# Reading the interface between a minibinder and a SPOCS domain

The target is a SPOCS domain-containing protein from Eubacteriales, and the sequence may cover just one domain.

Target sequence: MGTKVYDLIAYSGLADTLPDYSLRTNPTFKEINVDEMLQIPEQKPDIEQIIRVIAKANILCTKIIETPVSVDATTGERVETEAVDGTILTGYKVGVLGKIDQKIEYVADEETQSVHSAHFSIPFCAHIVLPLSFTPDQGVKVIPYIEDIYALQCDNRNIFKNVTILLDVLIGN

The site lies on the target's β-strands and includes N33, D35 to M37, L60, C61, K63, K93, G95 to L97, K99, S121 to P123, C125 and H127. The binder is a 66-residue helical miniprotein.

Starting binder: SSARERALEELEEFRREKHGTSQTAEEAAEMLTEEQAEKFIEGFKKIRNSEGAVEKMIELLAELLN

This is the structural model for those sequences.
């Protein structure tokens, strides 16, 4: 489990290593940002100083989704199709539902300056275009890699948090 | 409107109320069949104002999709 310290906050849950795409045929992946304004629950004291943020990403389910695609009239093979928004389509994408489970540890703004924690579960969803070579009889597995975690205390009860996740797609066997 | 569109509206409204998350609602709604979206809307009415609603919503989505 990767860690970093930035601006007096310790972050845990970063990926130790990321996939090396230079060695893969048809690397399939997507990077996403999950932004949240988190509020300390009413039952917990105000924040003096965030000291630790721990995050873990989990994939809950995946689903193959058909997309529009052009077919070469001569070969009968699928060809890349550009959607009006510039997205390149190939006939299939994988829909991903996941969550980030996170724990925020902080020094309370109270006489004792005791340490408290709050837990949050945040959903994420993404659609990742699969390569032209994909056929529906192949299996798909999605592996999340947390690339970065950032927290900013906005006030004594509110935290802006950003998690950058690489979603790696393994196709086949 | 379709059940998926209504589910998307529920997810977007809830997101704004609780956390202001990124662009997950549309992608999630598109993963649901119309039947699953109807079940989501019905089940979500029971949980959206309860304690731990976000966690319960995640569980409901995962249960419907698995």
């Amino acid at each position: 489990m990767g860690t970093k310290v930035y601006d007096l906050i310790a972050y845990s849950g970063l990926a130790d290593t990321l996939p090396d795409y230079s060695l893969r045929t048809n690397p399939t992946f997507k990077e996403i940002n999950v932004d949240e304004m988190l509020q300390i629950p009413e039952q917990k004291p105000d924040i003096e100083q965030i000291i630790r943020v721990i995050a873990k990403a989990n994939i809950l389910c995946t689903k193959i989704i058909e997309t529009p695609v052009s077919v070469d009239a001569t070969t009968g093979e699928r060809v890349e199709t550009e959607a009006v928004d510039g997205t390149i389509l190939t006939g299939y994408k994988v829909g991903v539902l996941g969550k980030i489970d996170q724990k925020i540890e902080y020094v309370a703004d109270e006489e004792t300056q005791s340490v408290h924690s709050a837990h949050f579960s945040i959903p994420f969803c993404a659609h990742i275009v699969l390569p032209l070579s994909f056929t529906p009889d192949q299996g798909v597995k999605v592996i999340p890699y947390i690339e970065d975690i950032y927290a900013l205390q906005c006030d004594n009860r509110n935290i802006f948090k950003n998690v950058t996740i690489l979603l790696d797609v393994l196709i086949g066997n | 409107s379709s059940a998926r569109e209504r589910a998307l509206e529920e997810l977007e409204e809830f997101r704004r109320e609780k956390h202001g998350t990124s662009q997950t609602a549309e992608e999630a709604a598109e993963m649901l069949t119309e039947e699953q979206a109807e079940k989501f809307i019905e089940g979500f009415k029971k949980i959206r104002n309860s304690e731990g609603a976000v966690e319960k919503m995640i569980e409901l989505l995962a249960e419907l999709l698995n």

Every complex here is a computer model, so structures and binding outcomes are predicted, not measured. Each candidate is made from the best design so far and compared with it. Replacements are always in the binder, and the residues they contact are the target's.

## 1. H19→F, A28→L and A62→E

H19 in helix 1 grazes the target's E36 and M37, A28 in helix 2 sits against C125, and A62 in helix 4 rests on L60. Predicted affinity stays about level, so the starting design is kept.

F19 reaches I122, L28 still meets C125, and E62 adds C61, while the binder's T24 loses F124. Small gains and losses may cancel.

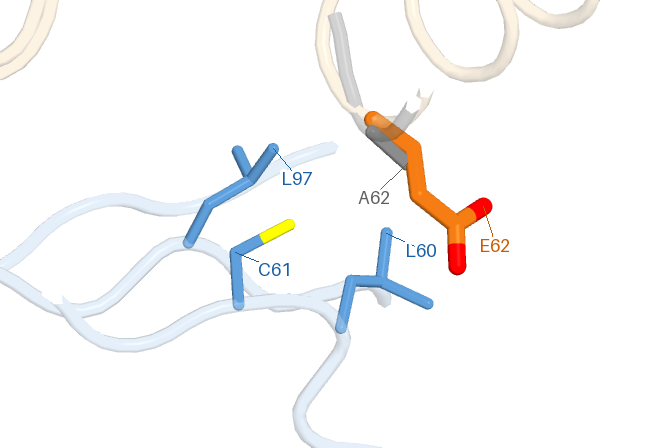
A62→E beside the target's L60, C61 and L97, with the old side chain gray, the new one orange and target residues blue. Here and below, any dashes link polar atoms that lie close in one sampled model; some don't hold up in repeat predictions, and the text doesn't count them.

## 2. T21→N, S22→L and Q23→S

In this binder loop, T21 leans on the target's E36, while S22 and Q23 brush N33. The candidate is predicted to bind about as tightly and is not kept.

L22 finds P123, but N21 only skims D35 and S23 has no lasting partner. The new hydrophobic contact may just make up for those given up.

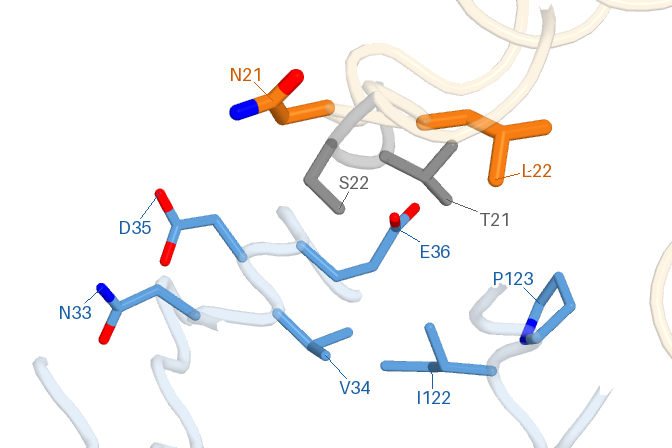
T21→N and S22→L near the target's N33 to E36, I122 and P123.

## 3. M31→Q and A62→F

M31 in helix 2 lies over the target's G95 and V96, with its backbone hydrogen-bonded to K63, and A62 contacts L60. The pair is expected to reduce affinity sharply and is dropped.

The binder has no reliable placement, so new contacts cannot be read. Glycine leaves room for a partner's side chain, and polar glutamine may fill it less well than methionine. The bulky F62 could also be responsible.

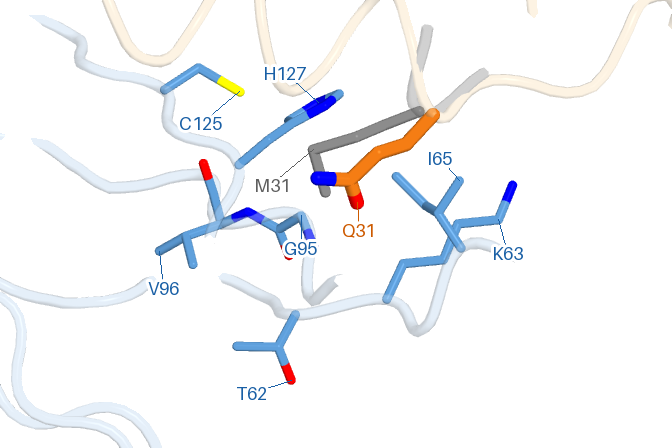
M31→Q overlaid on the earlier pose, with target residues including K63, G95, V96 and C125.

## 4. E27→L and N66→V

E27 in helix 2 runs along the target's C125, A126 and H127, and its backbone hydrogen-bonds to H127. The terminal N66 lightly touches L60 and C61. This candidate is predicted to bind much more weakly and is set aside.

Its pose is too uncertain to interpret. E27 has more contact to lose, making it the likelier cause, but neither replacement is tested alone.

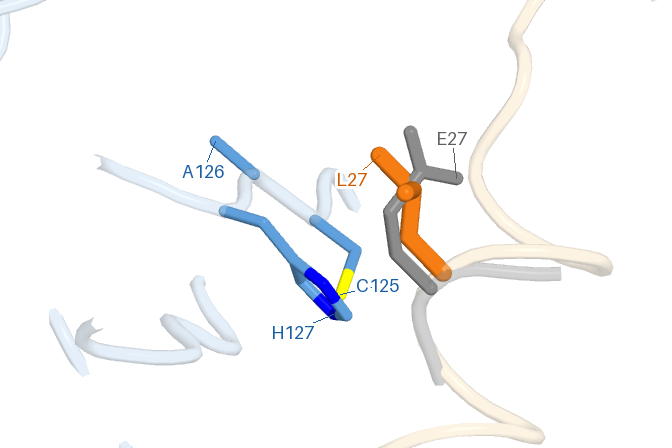
E27→L alongside the target's C125, A126 and H127.

## 5. A28→I and I58→L

A28 touches the target's C125, and I58 in helix 4 sits against K99, S121 and P123. These replacements are expected to enhance affinity, giving a new best design so far.

I28 now spans C125 and L97, while L58 trades S121 for L60 and L97. The binder's L61 also reaches L97 and its Q36 hydrogen-bonds to K63, although E27 loses A126 and A62 loses L60. Covering the nonpolar L97 more fully is a plausible reason for the gain.

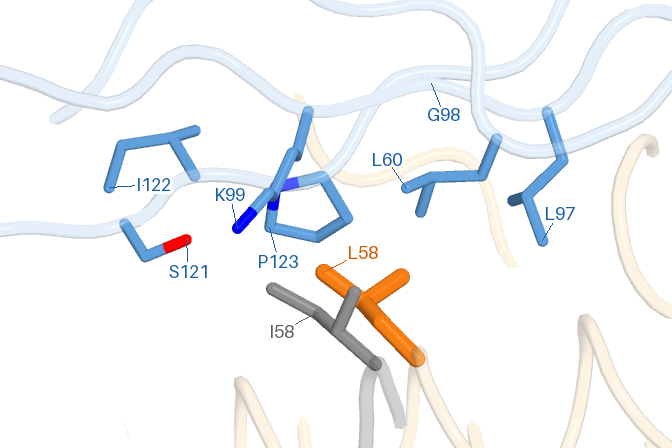
I58→L among target residues including L60, L97, K99, S121 and P123.

## 6. E30→Q, A62→P and L65→Q

E30 in helix 2 forms a salt bridge with the target's K93 and contacts H127. In helix 4, A62 grazes C61 and L97, and L65 rests on C61. Predicted affinity falls steeply, and the candidate is discarded.

No dependable pose emerges. Any of the changes could contribute: Q30 removes a charge, proline disrupts helical hydrogen bonding, and Q65 makes a hydrophobic contact polar.

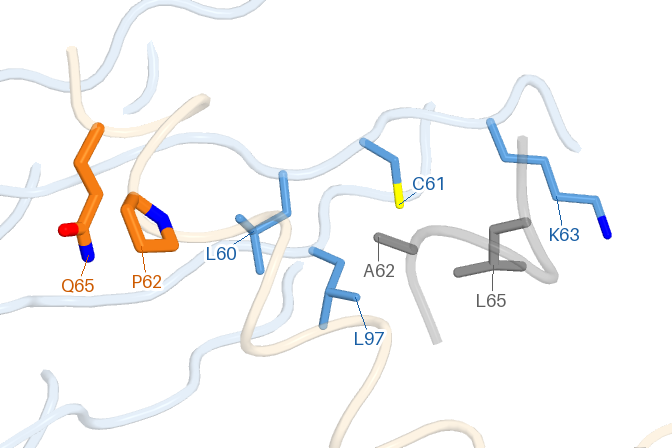
L65→Q and A62→P overlaid on the earlier pose, near the target's L60, C61, K63 and L97.

## 7. H19→F and A62→E

H19 only brushes the target's E36 and M37, as A62 does C61 and L97. The pair is predicted to make binding far weaker and is not adopted.

F19 meets I122 and P123, E62 meets L60, and the binder's L58 loses L97. A carboxylate beside nonpolar residues may be costly, yet candidate 1 tolerates both replacements. Any penalty seems to depend on the surrounding binder residues.

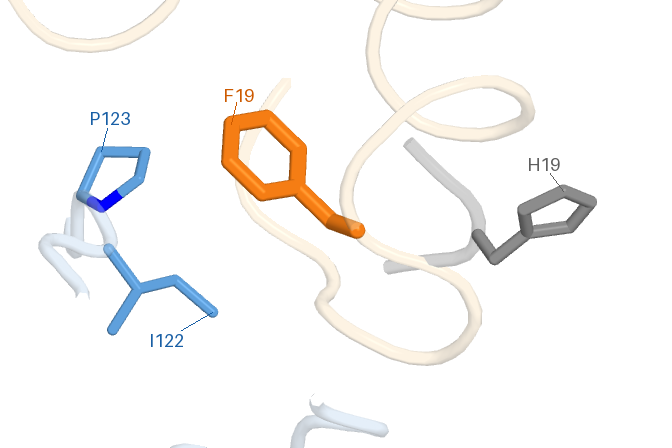
H19→F next to the target's I122 and P123.

## 8. R15→F, H19→F and T24→G

R15 in helix 1 has no stable target partner, H19 skims the target's E36 and M37, and the loop residue T24 grazes C125. The candidate is predicted to bind more tightly and becomes the best design so far.

Both phenylalanines lie against P123, and F19 also contacts I122 and forms a backbone-to-backbone hydrogen bond with M37. G24 still grazes C125, while the binder's Q23 now hydrogen-bonds to the backbone of N33 and D35. The binder's M31 loses V96 and C125, and L58 loses L97. Aromatic rings pack well against proline, and glycine may let the loop settle, but the contributions cannot be separated here.

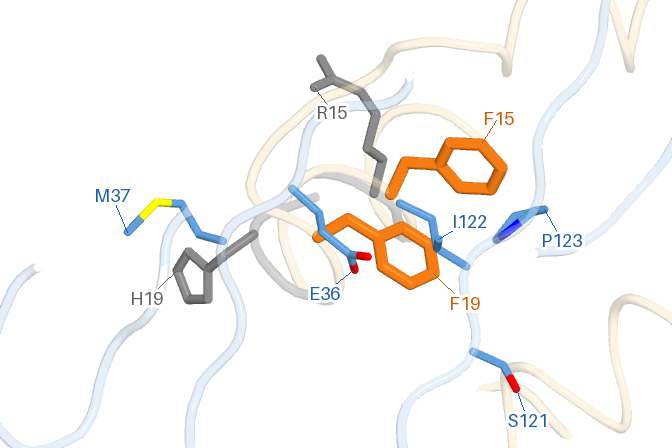
H19→F and R15→F near the target's E36, M37 and S121 to P123, with the old binder overlaid on the new pose.

## 9. A53→S

A53 in helix 4 makes no lasting target contact. Serine is expected to leave affinity essentially unchanged, and alanine stays. S53 finds no partner either, which probably explains the indifference.

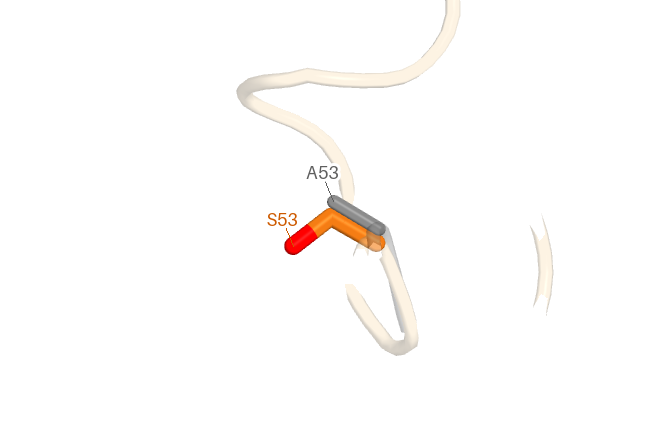
A53→S, with no target residue close enough to draw.

## 10. L32→F

The loop residue L32 lightly touches the target's K63. Predicted binding hardly moves, so leucine remains.

F32 is just as peripheral, though the binder's M57 picks up P123. Extra bulk seems to add little at this edge.

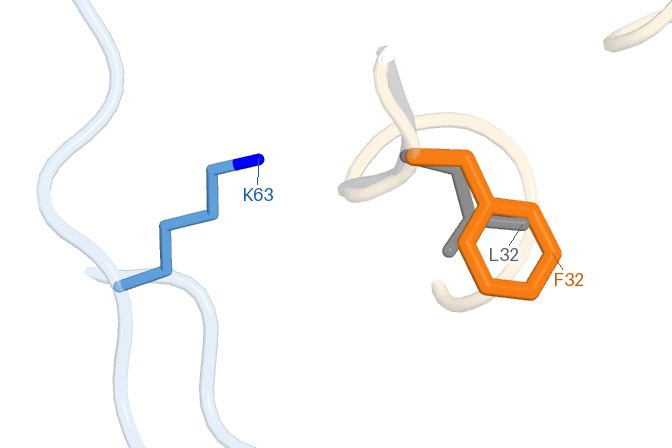
L32→F beside the target's K63.

## 11. Q23→F and L32→A

Q23 hydrogen-bonds to the target's backbone at N33 and D35, and L32 grazes K63. Together the replacements are expected to reduce affinity greatly, and neither is kept.

F23 merely brushes N33, and A32 still grazes K63. The binder's F19 loses its bond to M37, although M31 gains packing with K63 and V96. A phenyl ring cannot replace glutamine's hydrogen bonds, which is a likely cause, but shrinking L32 might also loosen the binder's fold.

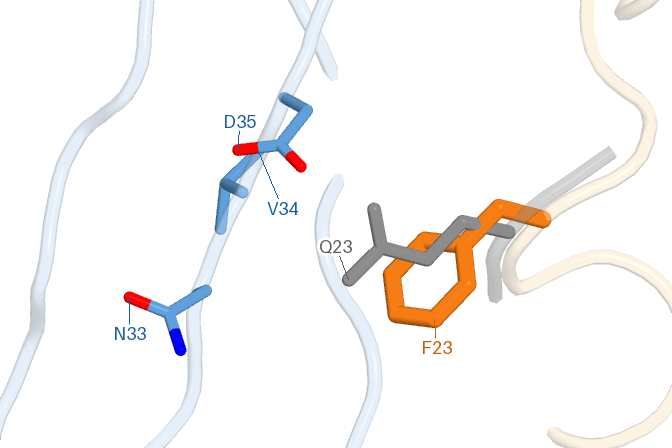
Q23→F facing the target's N33, V34 and D35.

## 12. F19→H

F19 contacts the target's I122 and P123 and pairs its backbone with M37. With histidine restored, the binder is predicted to bind about equally well, and F19 stays.

H19 keeps those interactions and adds a hydrogen bond to E36. Phenylalanine here therefore seems unnecessary for candidate 8's gain, which points toward F15 or G24.

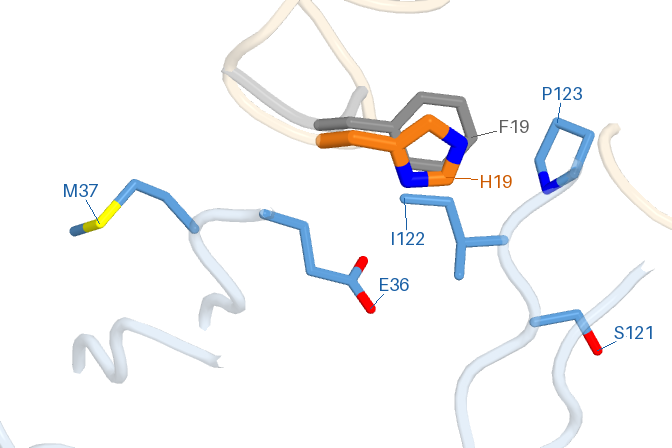
F19→H near the target's E36, M37 and S121 to P123.

## 13. F19→L, I28→A and L58→I

F19 sits by the target's M37, I122 and P123, I28 spans L97 and C125, and L58 touches L60, K99 and P123. No clear change in affinity is predicted, and the set is not carried forward.

L19 preserves the old contacts, A28 loses L97, and I58 trades L60 for I122. Smaller rearrangements occur nearby, including the binder's M31 regaining V96. Opposing effects could be hiding within this result.

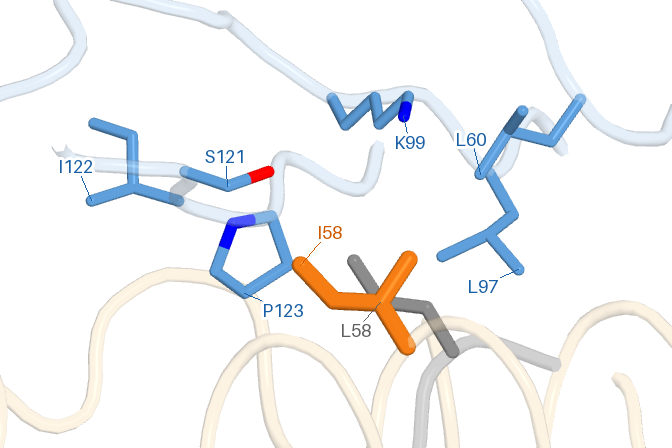
L58→I with the target's L60, L97, K99 and S121 to P123.

## 14. F15→I and M31→Y

F15 rests on the target's P123. M31 lies over G95 and L97, with its backbone bonded to K63. The candidate is predicted to bind far more weakly and is dropped.

The model cannot place it with confidence. Rigid tyrosine may not fit where flexible methionine does, and isoleucine may cover P123 poorly. As in candidate 3, M31 is not changed alone.

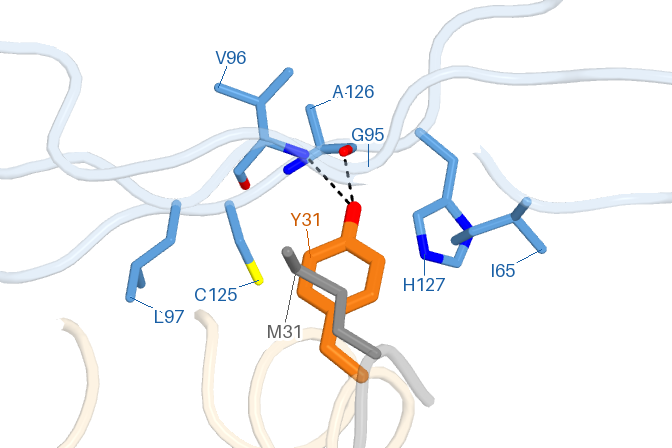
M31→Y among target residues including G95, V96, L97 and C125.

## 15. F15→R and V54→I

F15 contacts the target's P123, and V54 in helix 4 contacts S121. This pair is expected to reduce affinity, so both old residues remain.

R15 hydrogen-bonds to the backbone of P123, I54 shifts onto P123, and the binder's M31 gains C125. An exposed hydrogen bond may be a poor exchange for aromatic packing, though I54 could share the blame.

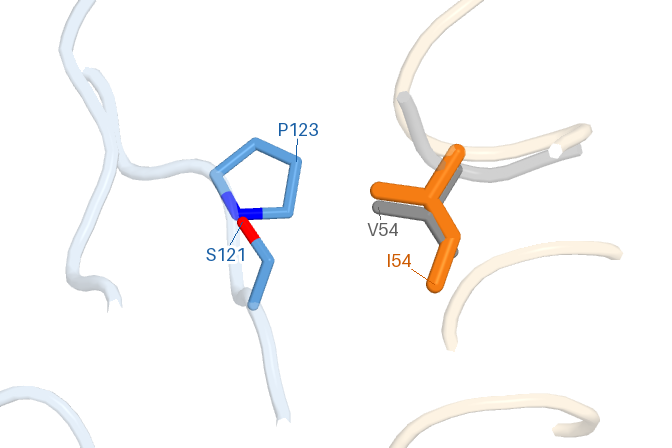
V54→I beside the target's S121 and P123.

## 16. L58→I

L58 lies against the target's L60, K99 and P123. Isoleucine is expected to enhance affinity, making this the best design so far.

I58 keeps K99 and P123 but leaves L60. The binder's M31 gains V96 and C125, and M57 gains P123, while L61 loses L97. The β-branched side chain may seat the helices better in this background. In hindsight, I28 looks like the useful part of candidate 5, and A28 or L19 probably offsets this benefit in candidate 13.

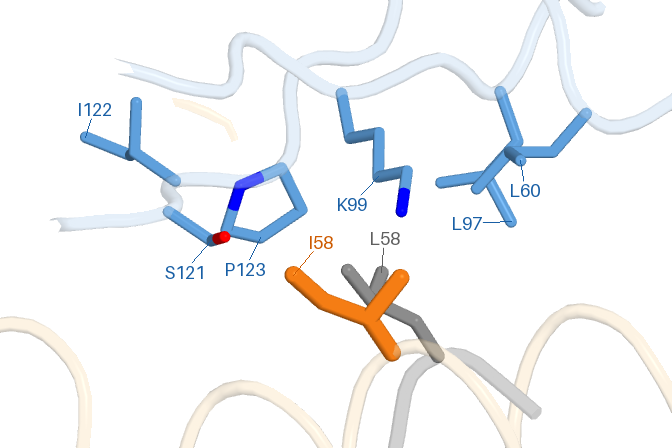
L58→I amid the target's L60, L97, K99 and S121 to P123.

## 17. F19→Y and E27→N

F19 contacts the target's I122 and P123 and bonds to the M37 backbone. E27 lies along C125 and H127, with its backbone bonded to H127. Predicted binding becomes much weaker, and the pair is not kept.

Both new residues retain those interactions, and Y19 adds contact with E36 and a hydrogen bond to the S121 backbone. The binder's I28 moves from L97 to P123, while E30 gains a salt bridge with K93 and L65 reaches L97. These contacts do not readily explain so large a loss.

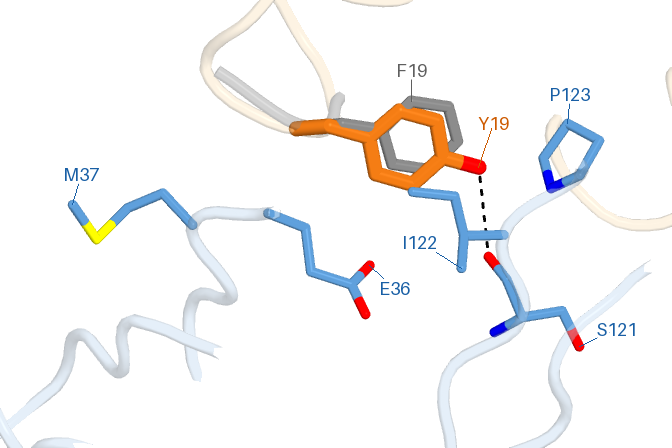
F19→Y near the target's E36, M37 and S121 to P123.

## What this target wants from a binder

The overall best is candidate 16, which carries R15→F, H19→F, T24→G and A28→I, with position 58 back at isoleucine. Its modeled interface is confident, and it is predicted to bind far more tightly than the starting design.

Final binder: SSARERALEELEEFFREKFGTSQGAEEIAEMLTEEQAEKFIEGFKKIRNSEGAVEKMIELLAELLN

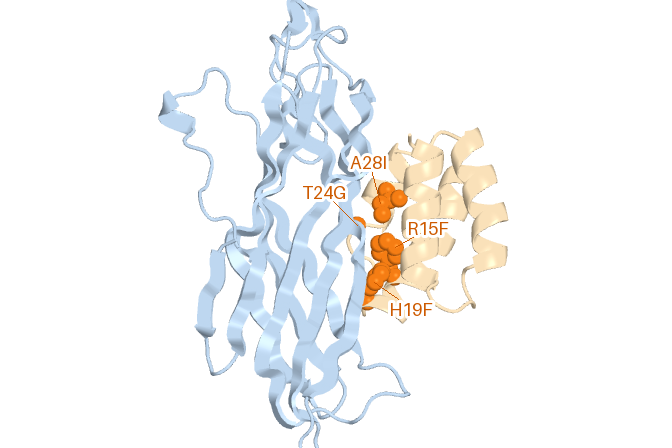
The final complex, with the target pale blue, the binder pale orange and side chains that differ from the start as orange spheres.

The predictions favor hydrophobic cover over the target's P123, supplied by the binder's F15, F19, M57 and I58. An aromatic ring appears useful at 15, whereas histidine does as well as phenylalanine at 19. Position 58 prefers isoleucine to leucine in the final setting, the only gain traced to a single replacement.

Over the target's G95 to L97 and C125, the models favor isoleucine at binder position 28 and flexible methionine at 31. Around this center, the binder's Q23 bonds to the N33 backbone, E27 lies along H127, V54 and E55 meet S121, and L65 covers C61.

The predictions argue against replacing the binder's Q23 with phenylalanine, altering E27 or M31, or putting bulky, charged or helix-breaking residues at 62. Those cautions all come from combined replacements, and glutamate at 62 is tolerated in one setting. The substitutions tried at binder positions 32 and 53 offer no predicted benefit on their own.